Designing a minibinder against a Cgi-121 family protein

The target is a Cgi-121 family member from Anaeramoeba flamelloides, and the sequence used here may cover just one domain of it. The site is mostly helical, with a few loop residues, and mixes hydrophobic side chains with charged and polar ones. All structures and binding effects below are computed, and none has been measured.

Target sequence: MTHEICDWNETKNESSKITIKFFSKINNAENIFSLVKKGEIEKCFINPETIISEEHLLMATIRARRNQKNNSMKTRTIESEILWCLSPYKGVGMAFKHFGLQENFTEAIVLSFEEQPDFSVIQGEELAFNDSILQKHSNVDKIKDIYQISEDEIQLTSLKESVIMKMSVNNLRL

Starting binder, 64 residues: NSDSKETVMELFRKLSYRAVLGGDDGSVDELEKAVKKIDDDEDRAKGKKLLRIYKKAMRKAKQR

Computed backbone of the complex, before any changes:
């Protein structure tokens, strides 16, 4: 699935093309890990258990791209910066641990800024990237623990809105 | 009820987007003023609870 995201600055609007795919039954996790660790694959791999909606990931991606354009990234690459922007954790390591590739993973959301992305390195089955499919693969208890979301908070809003609110405060320039 | 909940949620959603995209403490003051202006007592109480949750999360985030 291809998206355009808007990168704002005070002088003009610009957009960036992103491509997002969702894979299950991945059988070459070790090879993918090796390529990511070596910096040989220009793709962000996101743990689907931690993503509640398309908006959740897209907002983190928009913020990461803004940080890149403003030379204010915490991390070295746009791909790692997306994981940082998702994360409420204090350190980059915890962001990668929870939102990045998991040990022996078989599912991953894969995001690319490449003009002509090639996903053939990922050996698995493609799923639709939408809220309905994401809901089937997300881990609500893990998400609530990561973002410290109480049942009272969910009753006041919703789980999806609570995640957006919690992520947004961690992206503030304070 | 559901209409009241959606109105408060829209207020917080709008200001959460502003915080992500624009990113300053001014949005908190604006949110606080908007919550105080809510006419319905139940909605205003919900907004105040959400504001406290939002402010607590912000204080924790400043320590990142």
């Amino acid at each position: 699935m291809t998206h355009e995201i808007c990168d704002w600055n005070e002088t003009k609007n610009e957009s960036s093309k992103i491509t997002i795919k969702f894979f299950s039954k991945i059988n070459n996790a070790e090879n993918i890990f090796s390529l990511v660790k070596k910096g040989e694959i220009e793709k962000c791999f996101i743990n689907p258990e931690t993503i509640i909606s398309e908006e959740h990931l897209l907002m983190a991606t928009i913020r990461a791209r803004r940080n890149q354009k403003n030379n204010s990234m915490k991390t070295r690459t746009i791909e790692s910066e997306i994981l940082w922007c998702l994360s409420p954790y204090k350190g980059v390591g915890m962001a990668f641990k929870h939102f990045g590739l998991q040990e022996n993973f078989t599912e991953a959301i894969v995001l690319s800024f490449e003009e002509q992305p090639d996903f053939s390195v990922i050996q698995g089955e493609e799923l639709a990237f939408n809220d309905s499919i994401l809901q089937k693969h997300s881990n609500v208890d893990k998400i609530k623990d990561i973002y410290q979301i109480s049942e009272d908070e969910i009753q006041l809003t919703s789980l999806k809105e609570s995640v957006i609110m919690k992520m947004s405060v961690n992206n503030l320039r304070l | 009820n559901s209409d009241s909940k959606e109105t408060v949620m829209e207020l917080f959603r709008k200001l959460s987007y502003r915080a992500v995209l624009g990113g300053d403490d001014g949005s908190v003051d604006e949110l606080e003023k908007a919550v105080k202006k809510i006419d319905d007592d139940e909605d205003r109480a919900k907004g105040k609870k959400l504001l406290r949750i939002y402010k607590k999360a912000m204080r924790k985030a400043k320590q990142r």

The binder has three helices. Its first lies against the target around E55, M59 and R63, while its third runs from target L156 past M165 toward L172. Each variant makes one change to the baseline, meaning the best design so far, and is compared with it.

Changing V to I at position 20, in the first helix, is expected to leave affinity about the same. The valine rests on target M59 and hydrogen bonds through its backbone to target R63. Isoleucine keeps M59 and reaches target M167 and S168, but the hydrogen bond goes, as do some contacts elsewhere. The gains and losses may cancel, and valine stays.

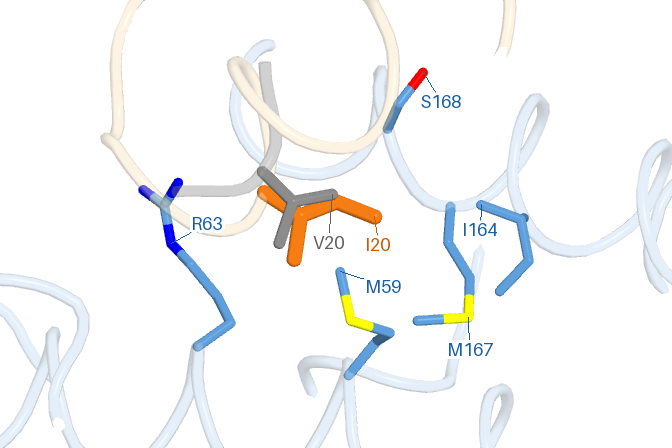
V to I at position 20 near target M59, R63, M167 and S168, with the old side chain gray, the new one orange and target residues blue. Dashes in these pictures mark polar contacts in a single prediction; the text goes by what most predictions agree on, which may be fewer bonds.

V to S at position 20 is expected to reduce affinity. Serine keeps the backbone bond to target R63 but no longer touches M59. Since valine and isoleucine both cover that methionine, the position probably needs a hydrophobic side chain large enough to reach it.

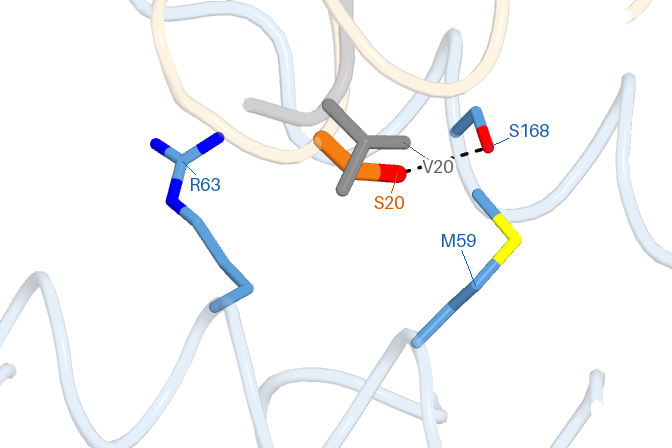
V to S at position 20, with target M59, R63 and S168.

With L to D at position 50, in the third helix, a large drop in affinity is expected. The leucine sits against target L156 and T157, whereas the aspartate variant yields no reliable bound structure. There are no new contacts to inspect, but burying a charge on a largely nonpolar patch is a likely cause.

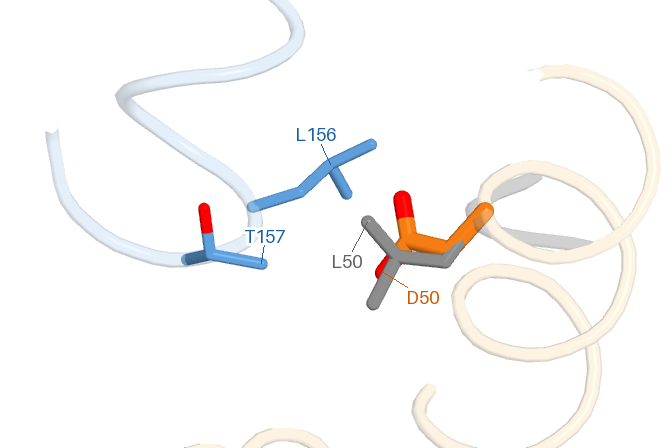
L to D at position 50, overlaid on the baseline's pose beside target L156 and T157.

L to V at position 21, in the first helix, has little expected effect on affinity. Both residues hydrogen bond to target R66 through the backbone, which may be why a shorter side chain is tolerated. The baseline keeps leucine.

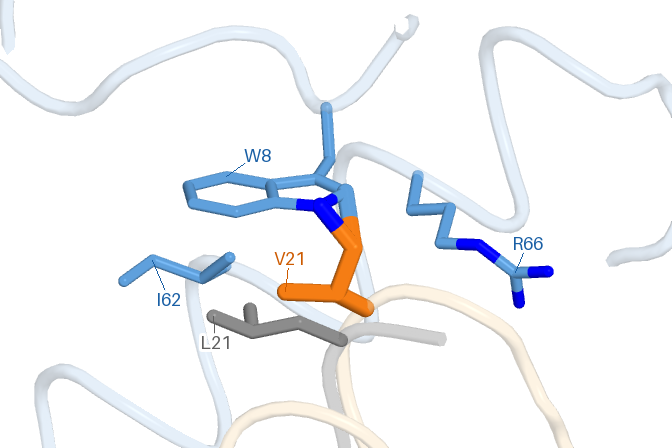
L to V at position 21, with target W8, I62 and R66.

Y to Q at position 54, in the third helix, is expected to enhance affinity. The tyrosine lies on target M165 and V169, while glutamine hydrogen bonds to the backbone of M165 and to target S168. Its slim, flexible amide seems to satisfy polar groups that the ring leaves unused. The first helix also adjusts, with binder Y17 meeting target I164 and binder V20 meeting target M167, although a few other contacts are lost. This variant becomes the baseline.

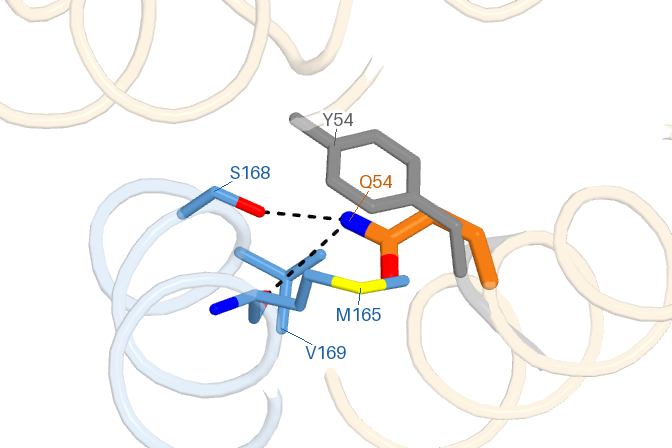
Y to Q at position 54, with target M165, S168 and V169.

For K to R at position 49, affinity is expected to hold steady. Either residue leans on target L156 from the third helix, presumably using the hydrocarbon stretch that both side chains have. Lysine is retained.

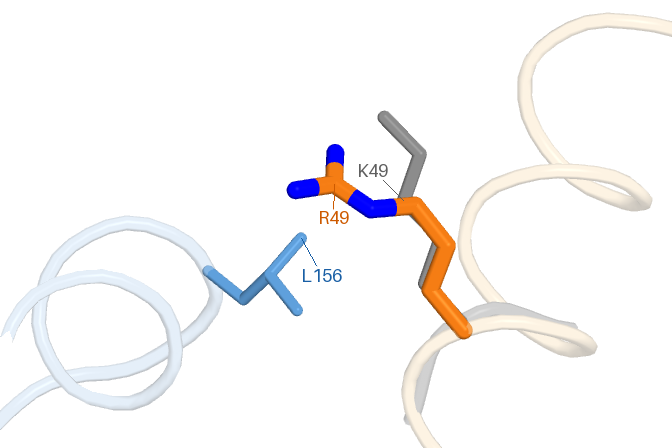
K to R at position 49, beside target L156.

Changing M to R at position 9, in the first helix, is expected to lower affinity. Arginine gives up the methionine's packing on target T157 and forms a salt bridge with target E161. Hydrogen bonds elsewhere also disappear, including the one from binder K46 to the backbone of target L156. An ion pair pays a price for shedding water, and this one apparently fails to make up for what is lost.

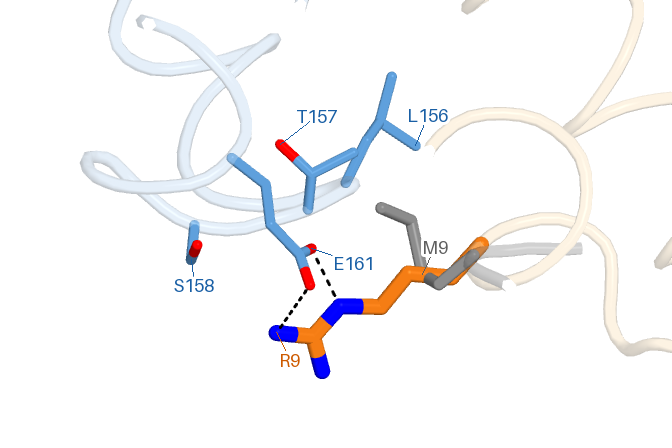
M to R at position 9, with target L156, T157, S158 and E161.

Q to I at position 54 is expected to reduce affinity. Isoleucine touches target M165 but cannot make the glutamine's hydrogen bonds to that residue's backbone or to target S168. Binder Y17 and V20 also lose target I164 and M167. Tyrosine and isoleucine both offer packing here and both trail glutamine, which suggests that the polar contacts are what count.

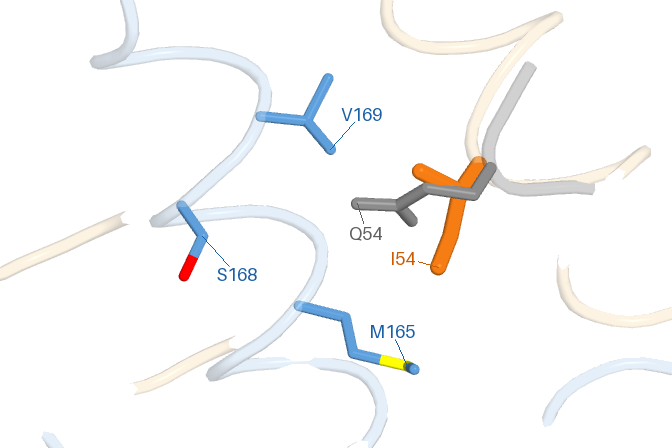
Q to I at position 54, with target M165, S168 and V169.

Higher affinity is expected from L to I at position 15, in the first helix. Neither residue makes a lasting contact with the target, and binder M58 and A61 actually lose touch with target V169, so the contacts do not explain the gain. An effect on the binder's own packing is possible. The isoleucine is carried forward alongside Q54.

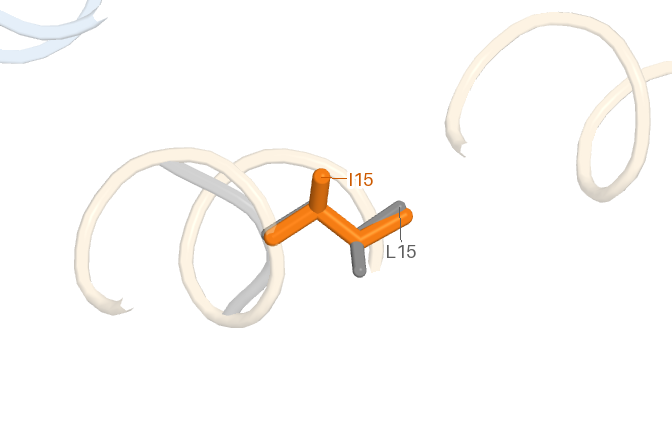
L to I at position 15, with no target residue near enough to draw.

L to M at position 31, in the second helix, is expected to enhance affinity. The leucine has no consistent target contact, and methionine only grazes target S168. Nearby, the backbone bond to target R63 shifts from binder G22 to V20, and binder L21 leaves target W8. That is too little to explain the result, though a flexible methionine might let the helices settle differently. The baseline now carries I15, M31 and Q54.

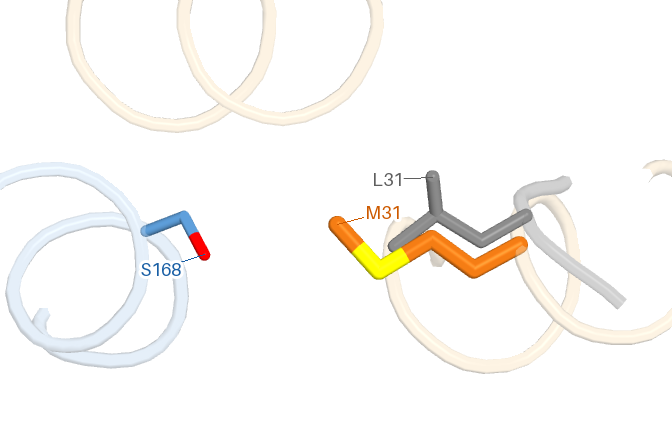
L to M at position 31, beside target S168.

Q to D at position 63, in the binder's C-terminal tail, leaves expected affinity essentially unchanged. The glutamine brushes target K90, and the aspartate hydrogen bonds to it through the backbone, with no salt bridge despite the opposite charges. Binder A61 meanwhile loses target L172. The change is not kept.

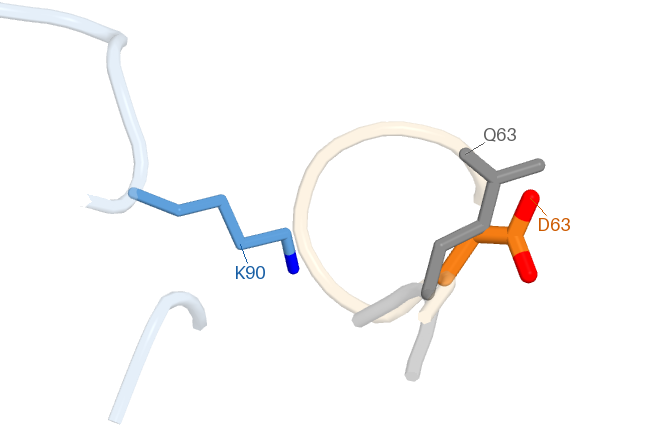
Q to D at position 63 of the binder, beside target K90.

L to F at position 50 is expected to reduce affinity sharply. In this baseline the leucine touches target L156, T157 and M165. Phenylalanine loses T157, binder F12 comes off target M165, and the backbone bonds from binder G23 and D24 to target N171 vanish. Some new contacts form, but the ring probably pushes the interface out of register. Taken with the aspartate result, this suggests that the position is selective for shape as well as hydrophobicity.

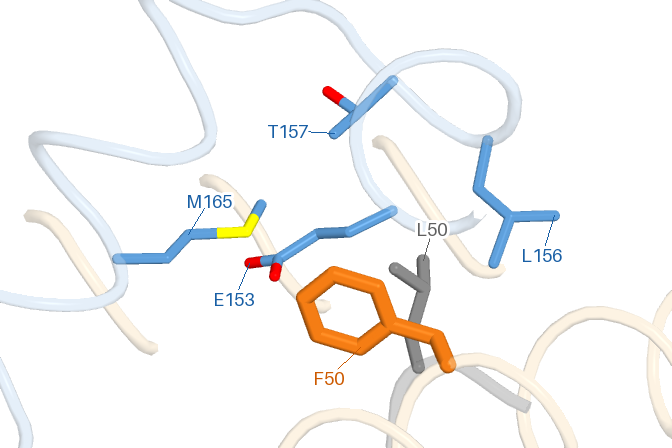
L to F at position 50, with target E153, L156, T157 and M165.

With Y to K at position 17, in the first helix, no real shift in affinity is expected. The tyrosine hydrogen bonds to target E55 and lies against E55, M59 and I164. Lysine forms a salt bridge with E55 and still covers M59, though not I164. Each pairs a nonpolar body with a polar tip, which may make them interchangeable. Tyrosine remains.

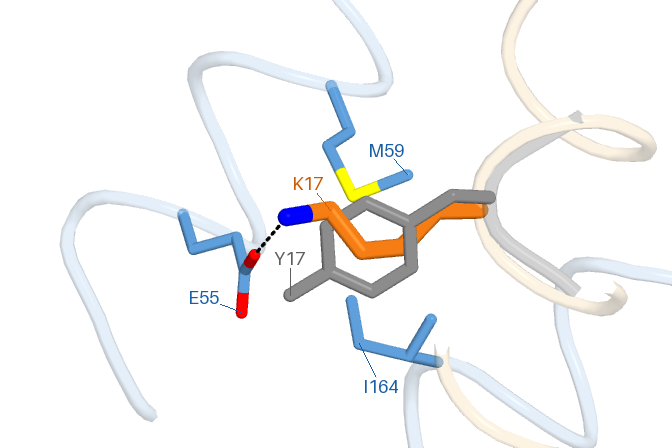
Y to K at position 17, with target E55, M59 and I164.

L to M at position 21 is expected to be roughly neutral for affinity. By now the leucine rests on target M59 and I62. Methionine keeps only I62, and binder V20 loses its backbone bond to target R63, yet neither loss seems to cost much. The baseline is unchanged.

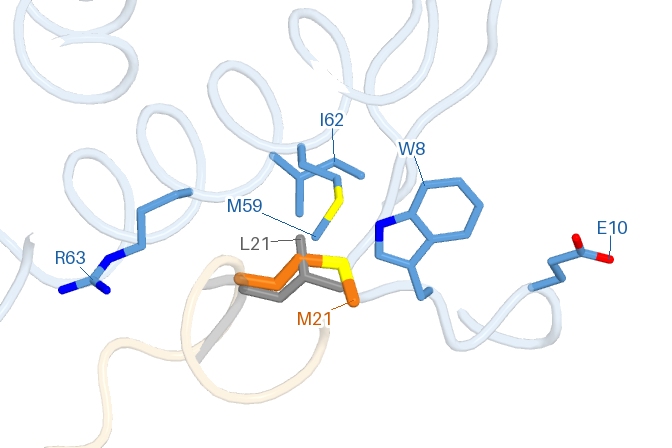
L to M at position 21, with target W8, E10, M59, I62 and R63.

L to Y at position 21 is expected to weaken affinity. Tyrosine touches target M59 and I62 just as leucine does, but the backbone bond to target R63 moves from binder V20 to G22, and binder D24 loses its bond to target N171. Valine and methionine are tolerated here, so the bulkier ring may be displacing the adjoining loop.

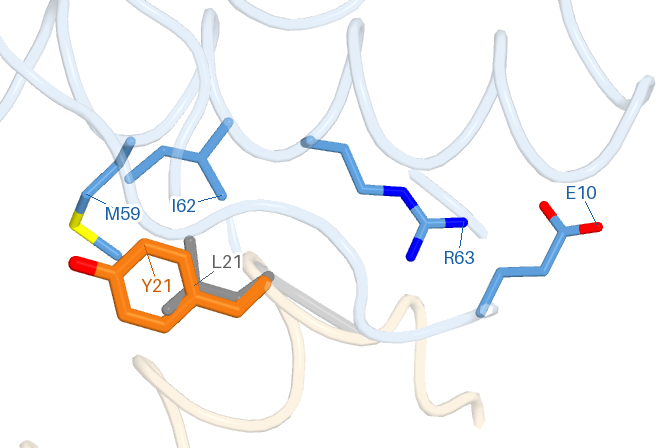
L to Y at position 21, with target E10, M59, I62 and R63.

Reduced affinity is expected for K to L at position 46, in the third helix. The lysine both packs against target L156 and hydrogen bonds to its backbone, and leucine can only pack. Binder K5 picks up a bond to that backbone, but binder R13 loses its salt bridge with target E55 and binder F12 leaves target M165. The lysine's amine may help hold the binder in position.

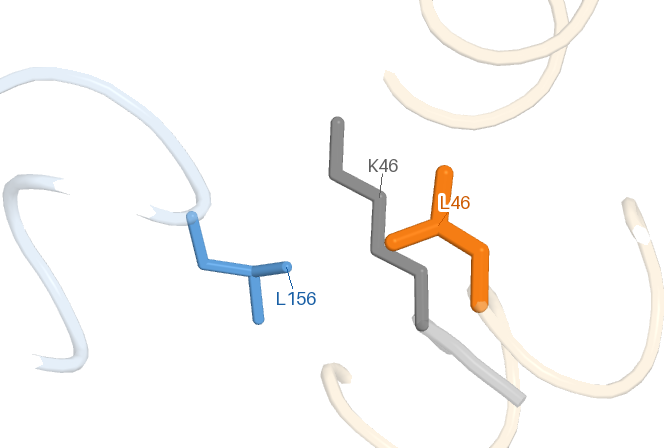
K to L at position 46, beside target L156.

Y to P at position 17 is expected to cut affinity severely. No dependable bound structure emerges to replace the tyrosine's contacts with target E55, M59 and I164. Proline cannot reach out as tyrosine or lysine does, and it lacks the backbone NH that a helix relies on, so it probably distorts the first helix too.

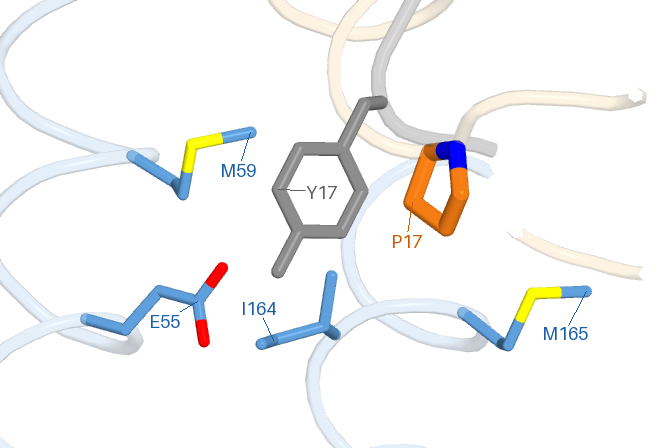
Y to P at position 17, with target E55, M59, I164 and M165.

V to A at position 28, in the second helix, is expected to reduce affinity. The valine only skims target V169, and alanine has no persistent target contact. Despite some gains elsewhere, binder F12 loses target M165, and binder V20 and D24 lose their backbone bonds to target R63 and N171. The valine may therefore matter mainly as support for the residues around it.

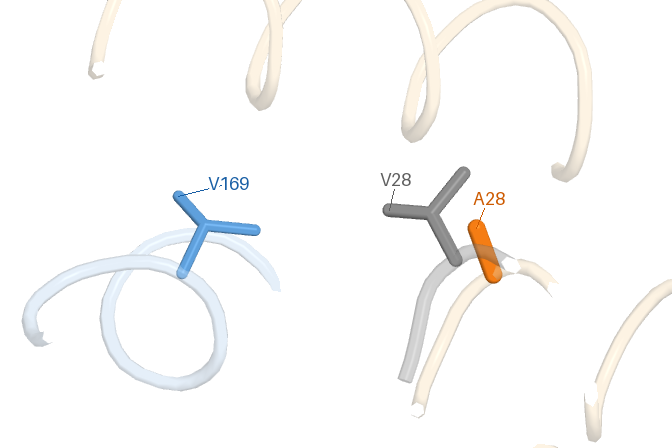
V to A at position 28, beside target V169.

The best design overall combines Y to Q at position 54, L to I at position 15 and L to M at position 31. Its interface is modelled with confidence, and its expected affinity is far higher than that of the starting binder.

Final binder: NSDSKETVMELFRKISYRAVLGGDDGSVDEMEKAVKKIDDDEDRAKGKKLLRIQKKAMRKAKQR

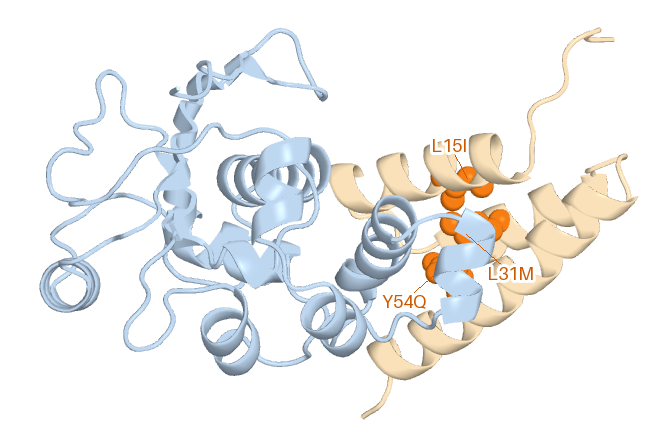
The whole final complex, with the target pale blue, the binder pale orange and the side chains that differ from the start as orange spheres.

For this target, the predictions favor a binder whose first and third helices carry the interface. In the third, they favor leucine at 50 against target L156, T157 and M165, glutamine at 54 to hydrogen bond with target M165 and S168, and lysine at 46 to reach the backbone of target L156. In the first, they favor methionine at 9 on target T157, valine or isoleucine at 20 on target M59, a non-aromatic hydrophobic residue at 21, and tyrosine or lysine at 17 facing target E55. The final model also keeps binder F12 on target M165 and binder R13 paired with target E55 and E161, though neither position is varied. At positions with little or no target contact, isoleucine at 15, methionine at 31 and valine at 28 are preferred.

The predictions argue most strongly against aspartate or phenylalanine at binder position 50 and proline at 17. They also disfavor trading packing for polarity at 9 or 20, giving up the hydrogen-bonding side chains at 46 or 54, adding a tyrosine ring at 21, and trimming 28 to alanine.